Engineer: A glutamate on a target strand, hydrogen-bonded by serines from two binder loops, marks this site on a histidine kinase from an Oscillospiraceae bacterium.

The target sequence is: MQELSLNILDVANNSVKAGAKFVNISLNYDDKNYLKLTVSDDGSGMTKEVLSKLKDPFYTSRTTRKVGLGIPFLTLLAEQTGGYVEIESEVGIGTKIIASFDTNSIDMLPIGNLGSTASTLISGSPDVDFVFHVSRGELEFTLDSAEIKILLDGVPVSTPQVALFIEEYANDNFLQIIESK

The starting nanobody is: QVQLVESGGGPVEAGGSLRLSCAASGRDLRGYVIAWFRQAPGKEREFLSVLSWSGRPGSIADSVKGRFTMSRDPAKITVYLQMNGLKPEDTAVYYCAALEQWPSMVSTDPDKYDDWGQGTQVTVSS

Here is the predicted structure of the unmutated complex.
Amino acid sequence: MQELSLNILDVANNSVKAGAKFVNISLNYDDKNYLKLTVSDDGSGMTKEVLSKLKDPFYTSRTTRKVGLGIPFLTLLAEQTGGYVEIESEVGIGTKIIASFDTNSIDMLPIGNLGSTASTLISGSPDVDFVFHVSRGELEFTLDSAEIKILLDGVPVSTPQVALFIEEYANDNFLQIIESK
Amino acid sequence: QVQLVESGGGPVEAGGSLRLSCAASGRDLRGYVIAWFRQAPGKEREFLSVLSWSGRPGSIADSVKGRFTMSRDPAKITVYLQMNGLKPEDTAVYYCAALEQWPSMVSTDPDKYDDWGQGTQVTVSS
Repeated sequence: MQELSLNILDVANNSVKAGAKFVNISLNYDDKNYLKLTVSDDGSGMTKEVLSKLKDPFYTSRTTRKVGLGIPFLTLLAEQTGGYVEIESEVGIGTKIIASFDTNSIDMLPIGNLGSTASTLISGSPDVDFVFHVSRGELEFTLDSAEIKILLDGVPVSTPQVALFIEEYANDNFLQIIESK
Repeated sequence: QVQLVESGGGPVEAGGSLRLSCAASGRDLRGYVIAWFRQAPGKEREFLSVLSWSGRPGSIADSVKGRFTMSRDPAKITVYLQMNGLKPEDTAVYYCAALEQWPSMVSTDPDKYDDWGQGTQVTVSS
């Protein structure tokens, strides 16, 4: 992984595979430049047994290979900065993943193209509602795919011009907050 | 912030059935779970059942398992509690509650719920 946005894409795709109808992706920067990433969904959820094994790359690579390594890699990335990952899940209700990163750490990866991650998710899973929220202090921006679909009035979100617009619109707003320091 | 209004309570004979409704309203309900709790006189609030906004059932209390069923009308913002085989010990005020930032391993803990309805009285006579 060369950038965090690709790992976010992998983690959010796990929510889609879990049958989620709603996925929330939130990036909050605190006054010490810690990043709190939250990915939450209303998918099928996981048992405590499965949850305890999700951070182990050897378990996921042997038994759940098709699901990918998004959570183990997210955990590695967070812990490299001195942060952490917490996972809450309830069968039938869904899953919430919280990752903390010290963005001052020399080991912190760049965020990367978060607008491309947003566009890819929205275009690839049009029946799922995605909400992206980015905040730092009083600056904030929310991208809600349900609102975009209403504005499109029947034009599919997978249309190439729409996907490009979503990526550019998202990046224009996300980067103002991410880079504001 | 979710506004919740319970209805459908009232008197019922032991062995009878009752269906409670919880009408939820708010700006964006997609990030919520809805649960039923009850409070008998002199007792603490007791968790009964929880449902994700998409309609997936979660935990259910052992005291009501097999008798109570929670459901959601997909066309409306209404959650139901179907209560069958009612007993005098089911007499209580029944509350619906909403918890934002689903999912939570603590969905059975009433102290985690931020938004509550007024409650509806269920009285089961012998």

Analyst: That glutamate is E90, numbering each chain sequentially rather than by an antibody scheme. All structures and outcomes here are computed predictions, and none comes from an assay.

Engineer: The first round is S52L/P103S. In the binder's CDR2, S52 grazes target G92 and I93, while P103 in CDR3 grazes target E88 and K96. Does the variant enhance binding?

Analyst: No, predicted binding falls sharply, and no reliable pose emerges. Leucine may crowd the interface, or losing proline may loosen CDR3.

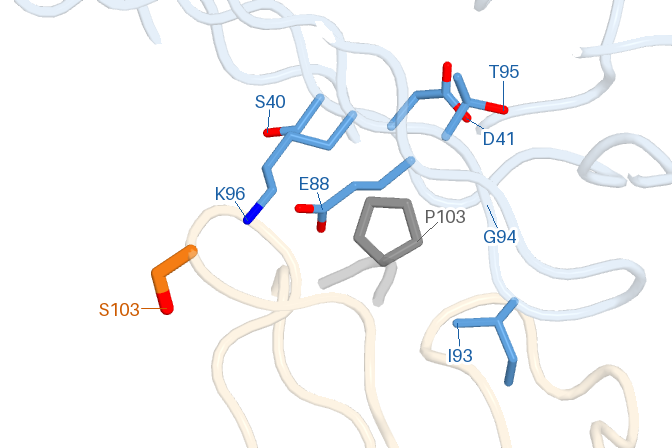
P103S is overlaid on the earlier pose near target E88 and K96, with the old side chain gray, the new one orange and target residues blue. Throughout, dashed lines are the polar contacts of just the one model drawn; a bond that most other predictions lack is treated as absent in the text.

Engineer: Back on the starting design, M105 in CDR3 rests against target E88 and S89. Is S52L/M105V an upgrade?

Analyst: No, a large predicted downgrade, again without a dependable pose. Suspicion falls on the shared S52L, though it is not isolated.

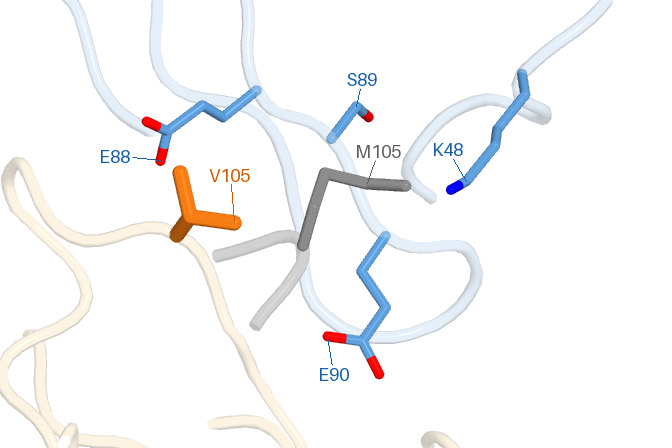
M105V is overlaid on the earlier pose beside target E88 and S89.

Engineer: R30S/P103T replaces that proline along with CDR1's R30, which lies against target F22 and forms salt bridges to D129 and D144. Where does it stand?

Analyst: Far behind the start in predicted binding, with its placement uncertain. Serine cannot replace those salt bridges, a plausible cost.

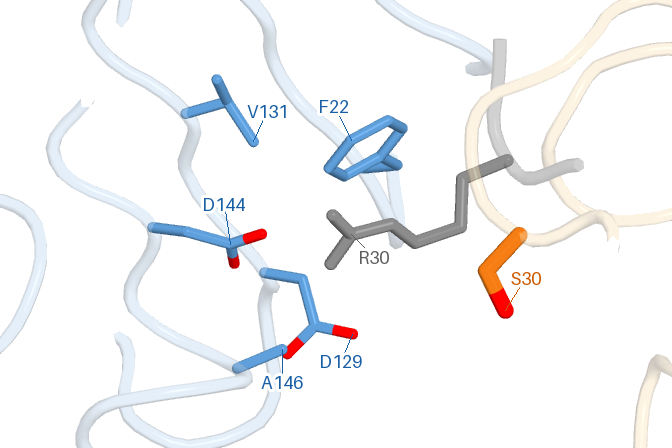
R30S is shown with target F22, D129 and D144.

Engineer: Binder Q101, like P103, only brushes target K96. In which direction does Q101L/P103S push binding?

Analyst: Upward, by prediction, making this the baseline. L101 packs against target D42, while S103 still brushes K96. Binder M105 gains packing on target T95 and K96, and binder S107 adds a backbone hydrogen bond to E90. CDR3 may sit better along the strands, though neither change earns sole credit.

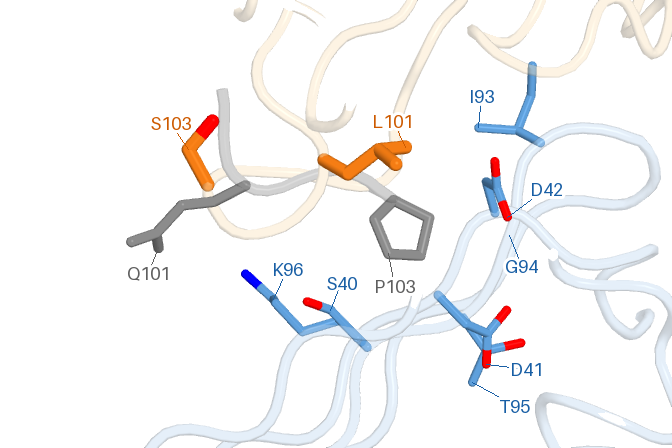
Q101L/P103S is shown with target D42 and K96.

Engineer: Binder V106 skims target E90, and S107 hydrogen-bonds to it through both backbone and side chain. Does V106H/S107R enhance binding?

Analyst: No, it reduces predicted binding. R107 forms a salt bridge with E90, but H106 finds no stable contact, and binder M105 loses its packing on target G94, T95 and K96. The charge pair seems not to repay the lost fit.

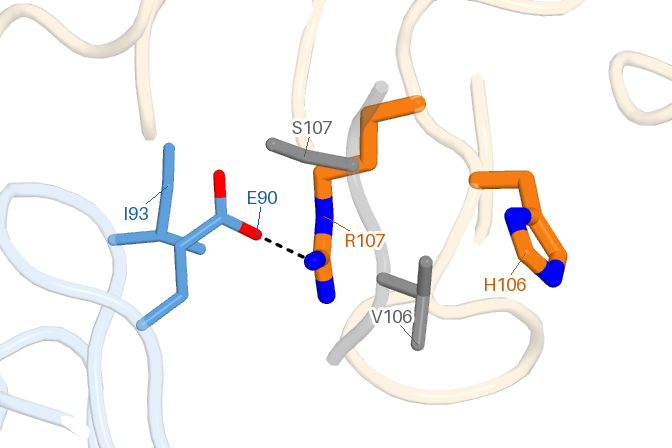
V106H/S107R is shown beside target E90 and I93.

Engineer: R30K/S103G alters the arginine bridging target D129 and D144, and the serine brushing target K96. Is it an upgrade?

Analyst: No, a steep computed downgrade, with no trustworthy pose. Lysine keeps the charge, so arginine's forked shape may matter, or glycine may leave CDR3 too flexible.

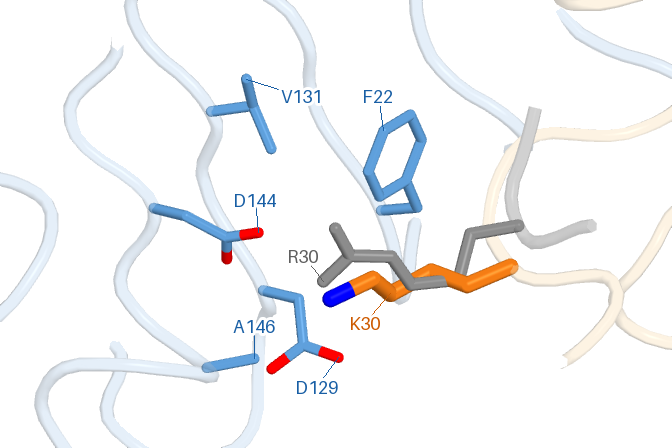
R30K is shown with target F22, D129 and D144.

Engineer: G58 in CDR2 lightly touches target V91, G92 and I93, and S103 still brushes K96. Where does G58T/S103D stand against the baseline?

Analyst: Far behind in the prediction, and its pose is unresolved. Threonine may not fit where glycine does, and aspartate may be repelled by this acidic surface.

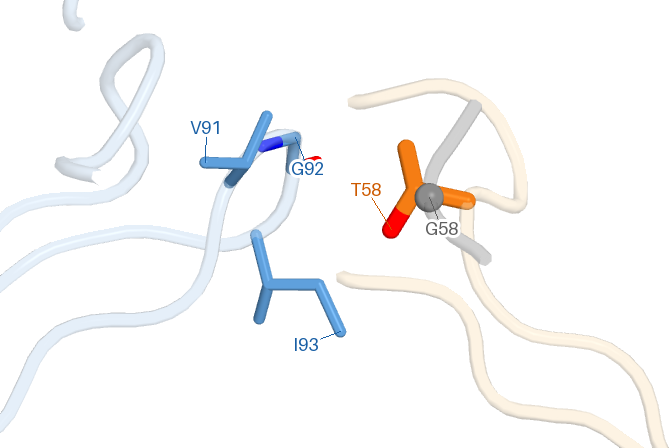
G58T is shown beside target V91, G92 and I93.

Engineer: W102 in CDR3 lies against target F22 and N24, with a backbone hydrogen bond to K96, while binder S107 holds E90. Which way does W102F/S107N push binding?

Analyst: Nowhere much; predicted binding stays about level, so the baseline stands. F102 keeps the backbone bond and packs against target S40. N107 only skims target E90 and I93, but binder S59 gains a hydrogen bond to E90, perhaps compensating.

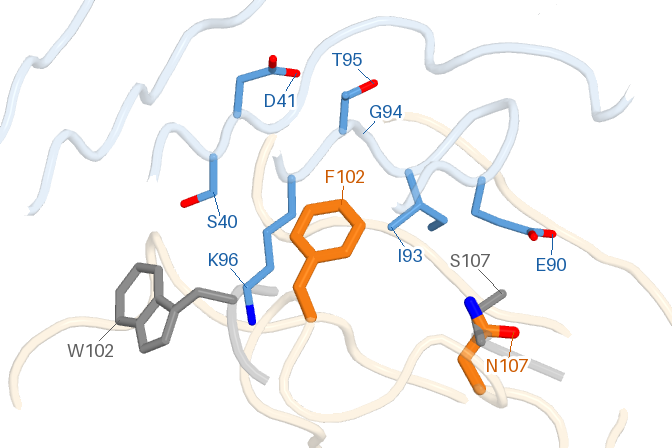
W102F/S107N is shown with target S40, E90 and K96.

Engineer: In CDR2, S54 rests on target K21 and P57 grazes target G92. Does S54L/P57S enhance binding?

Analyst: No, it greatly reduces predicted binding. L54 still meets K21 and S57 makes only light contact, but binder R56 loses a hydrogen bond to the backbone of target G43. The loop may depend on proline's rigidity, although the contacts hardly explain so large a drop.

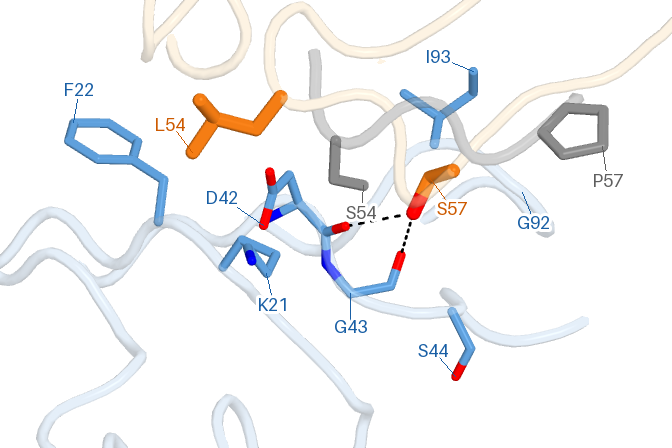
S54L/P57S is shown with target K21, G43 and G92.

Engineer: Binder W102 contacts target F22, N24 and K96, while binder M105 spans target E88, S89 and G94 through K96. Is W102R/M105V an upgrade?

Analyst: Yes, a predicted upgrade, and the new baseline. R102 packs against N24, with no salt bridge. V105 keeps the backbone hydrogen bond to E88 and all the packing except on K96. Binder S59 and S104 gain hydrogen bonds to target E90 and E88 respectively, so the pair may let neighboring serines settle closer. This also strengthens the case against S52L in round two.

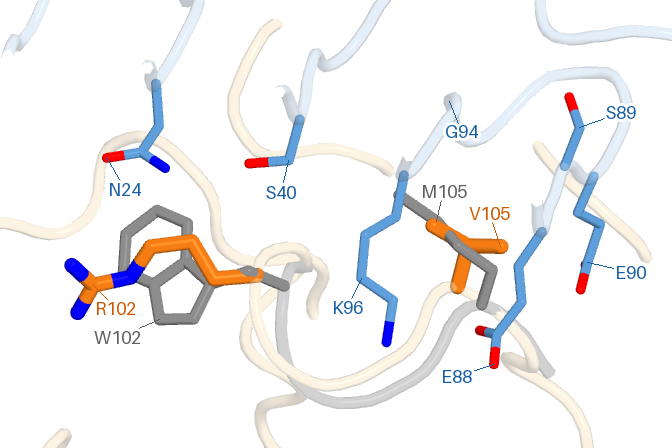
W102R/M105V is shown with target N24, E88 and S89.

Engineer: R56 in CDR2 bonds to the backbone of target G19 and lies over G43, S44 and G92. Binder V105 sits on the strands as just described. Where does R56Y/V105I stand?

Analyst: Behind the baseline, as modelled. Y56 keeps the G19 bond but loses S44. I105 also reaches target E90 and K96, yet binder R102 leaves N24 and S104 loses its bond to E88. Extra bulk may displace its neighbors.

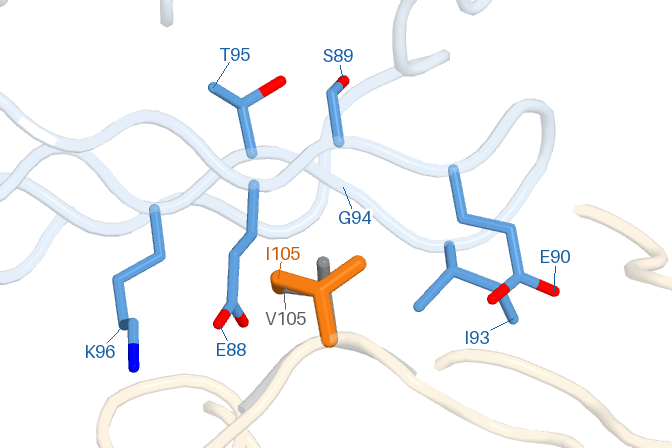
V105I is shown with target E88, E90 and K96.

Engineer: V33 in CDR1 leans on target I93, and binder S104 bonds to target E88. In which direction does V33Y/S104D push binding?

Analyst: Sharply downward in the prediction, leaving no credible pose. Tyrosine could collide with I93, and aspartate would put a negative charge beside E88.

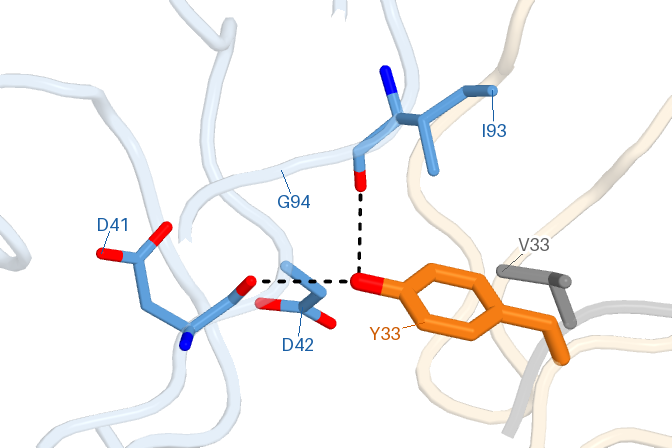
V33Y is shown near target D42 and I93.

Engineer: Binder S59 and S107 both hydrogen-bond to target E90. Does S59Q/S107L enhance binding?

Analyst: No, computed binding is much weaker. Q59 only grazes E90. Binder L107 packs against target E90 and I93, and binder L101 also reaches I93, but S104 loses its bond to target E88 and V105 its packing on T95. Nonpolar contact seems a poor substitute for hydrogen bonds to these glutamates.

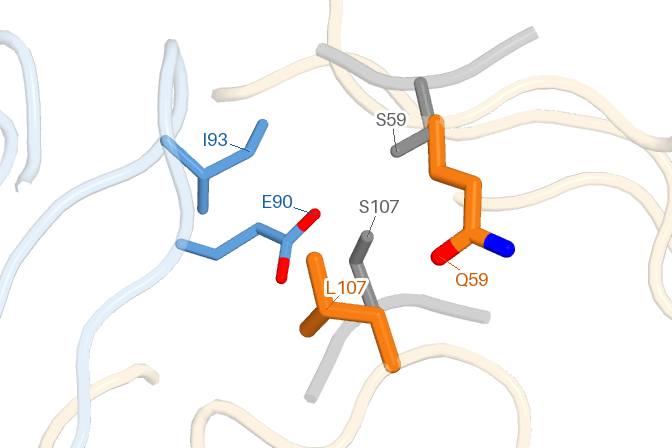
S59Q/S107L is shown beside target E90 and I93.

Engineer: Binder R30 pairs with target D129 and D144, and binder G58 skims target V91 through I93. Is R30Y/G58W an upgrade?

Analyst: No, a severe predicted downgrade, with no convincing placement. Tyrosine removes the positive charge and tryptophan probably lacks room; either could be responsible.

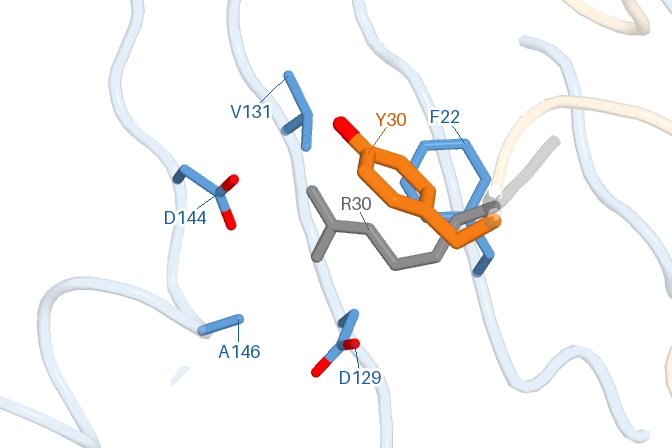
R30Y is overlaid on the earlier pose near target F22, D129 and D144.

Engineer: Binder V33 leans on target I93, while binder V106 brushes target E88 and E90. Where does V33A/V106S stand?

Analyst: Ahead in predicted binding, so it becomes the baseline. A33 now only grazes I93, S106 remains in light contact, and binder S59 loses its bond to E90. The contacts do not explain the gain, though serine may suit the acidic surroundings better.

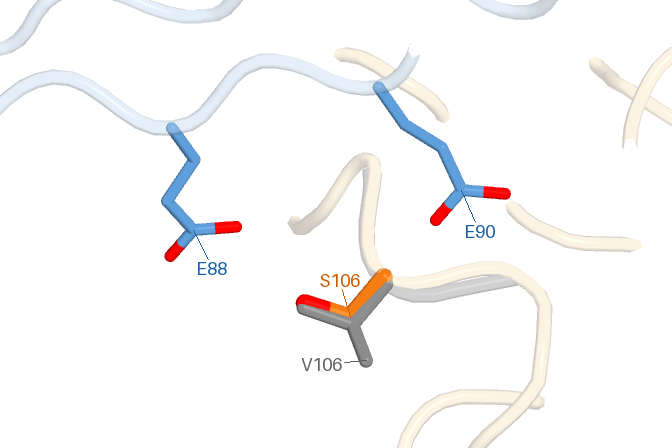
V106S is shown with target E88 and E90.

Engineer: Which design is best overall?

Analyst: The one carrying V33A/Q101L/W102R/P103S/M105V/V106S. It is predicted to bind far better than the start, with a confidently modelled interface.

Its sequence is: QVQLVESGGGPVEAGGSLRLSCAASGRDLRGYAIAWFRQAPGKEREFLSVLSWSGRPGSIADSVKGRFTMSRDPAKITVYLQMNGLKPEDTAVYYCAALELRSSVSSTDPDKYDDWGQGTQVTVSS

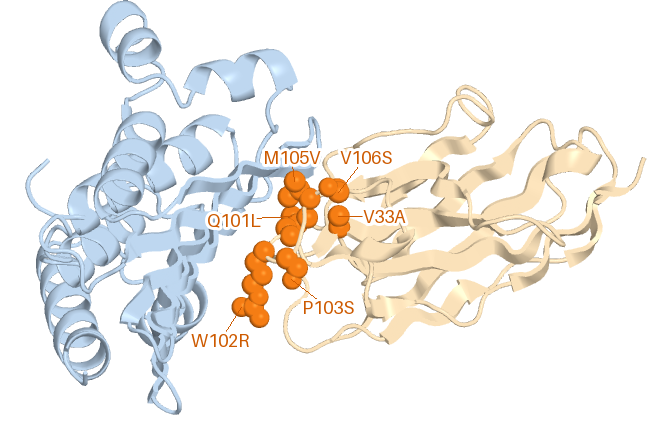
The final complex shows the target in pale blue and the binder in pale orange, with side chains that differ from the start as orange spheres.

Engineer: What does this target want from a binder?

Analyst: The predictions favor arginine at binder position 30, pairing with target D129 and D144, and at 56, bonding to the backbones of target G19, D42 and G43. In CDR3 they favor L101 against target D42, R102 against N24, and compact V105 on the strands around E88 and T95. Small polar residues complete the fit: binder S103 bonds through backbone to target K96, S104 bonds to E88, and S107 to E90.

They disfavor added bulk at binder positions 33, 52, 54 and 58, acidic residues at 103 and 104, and replacing R30. Because the changes come in pairs, each preference remains an inference.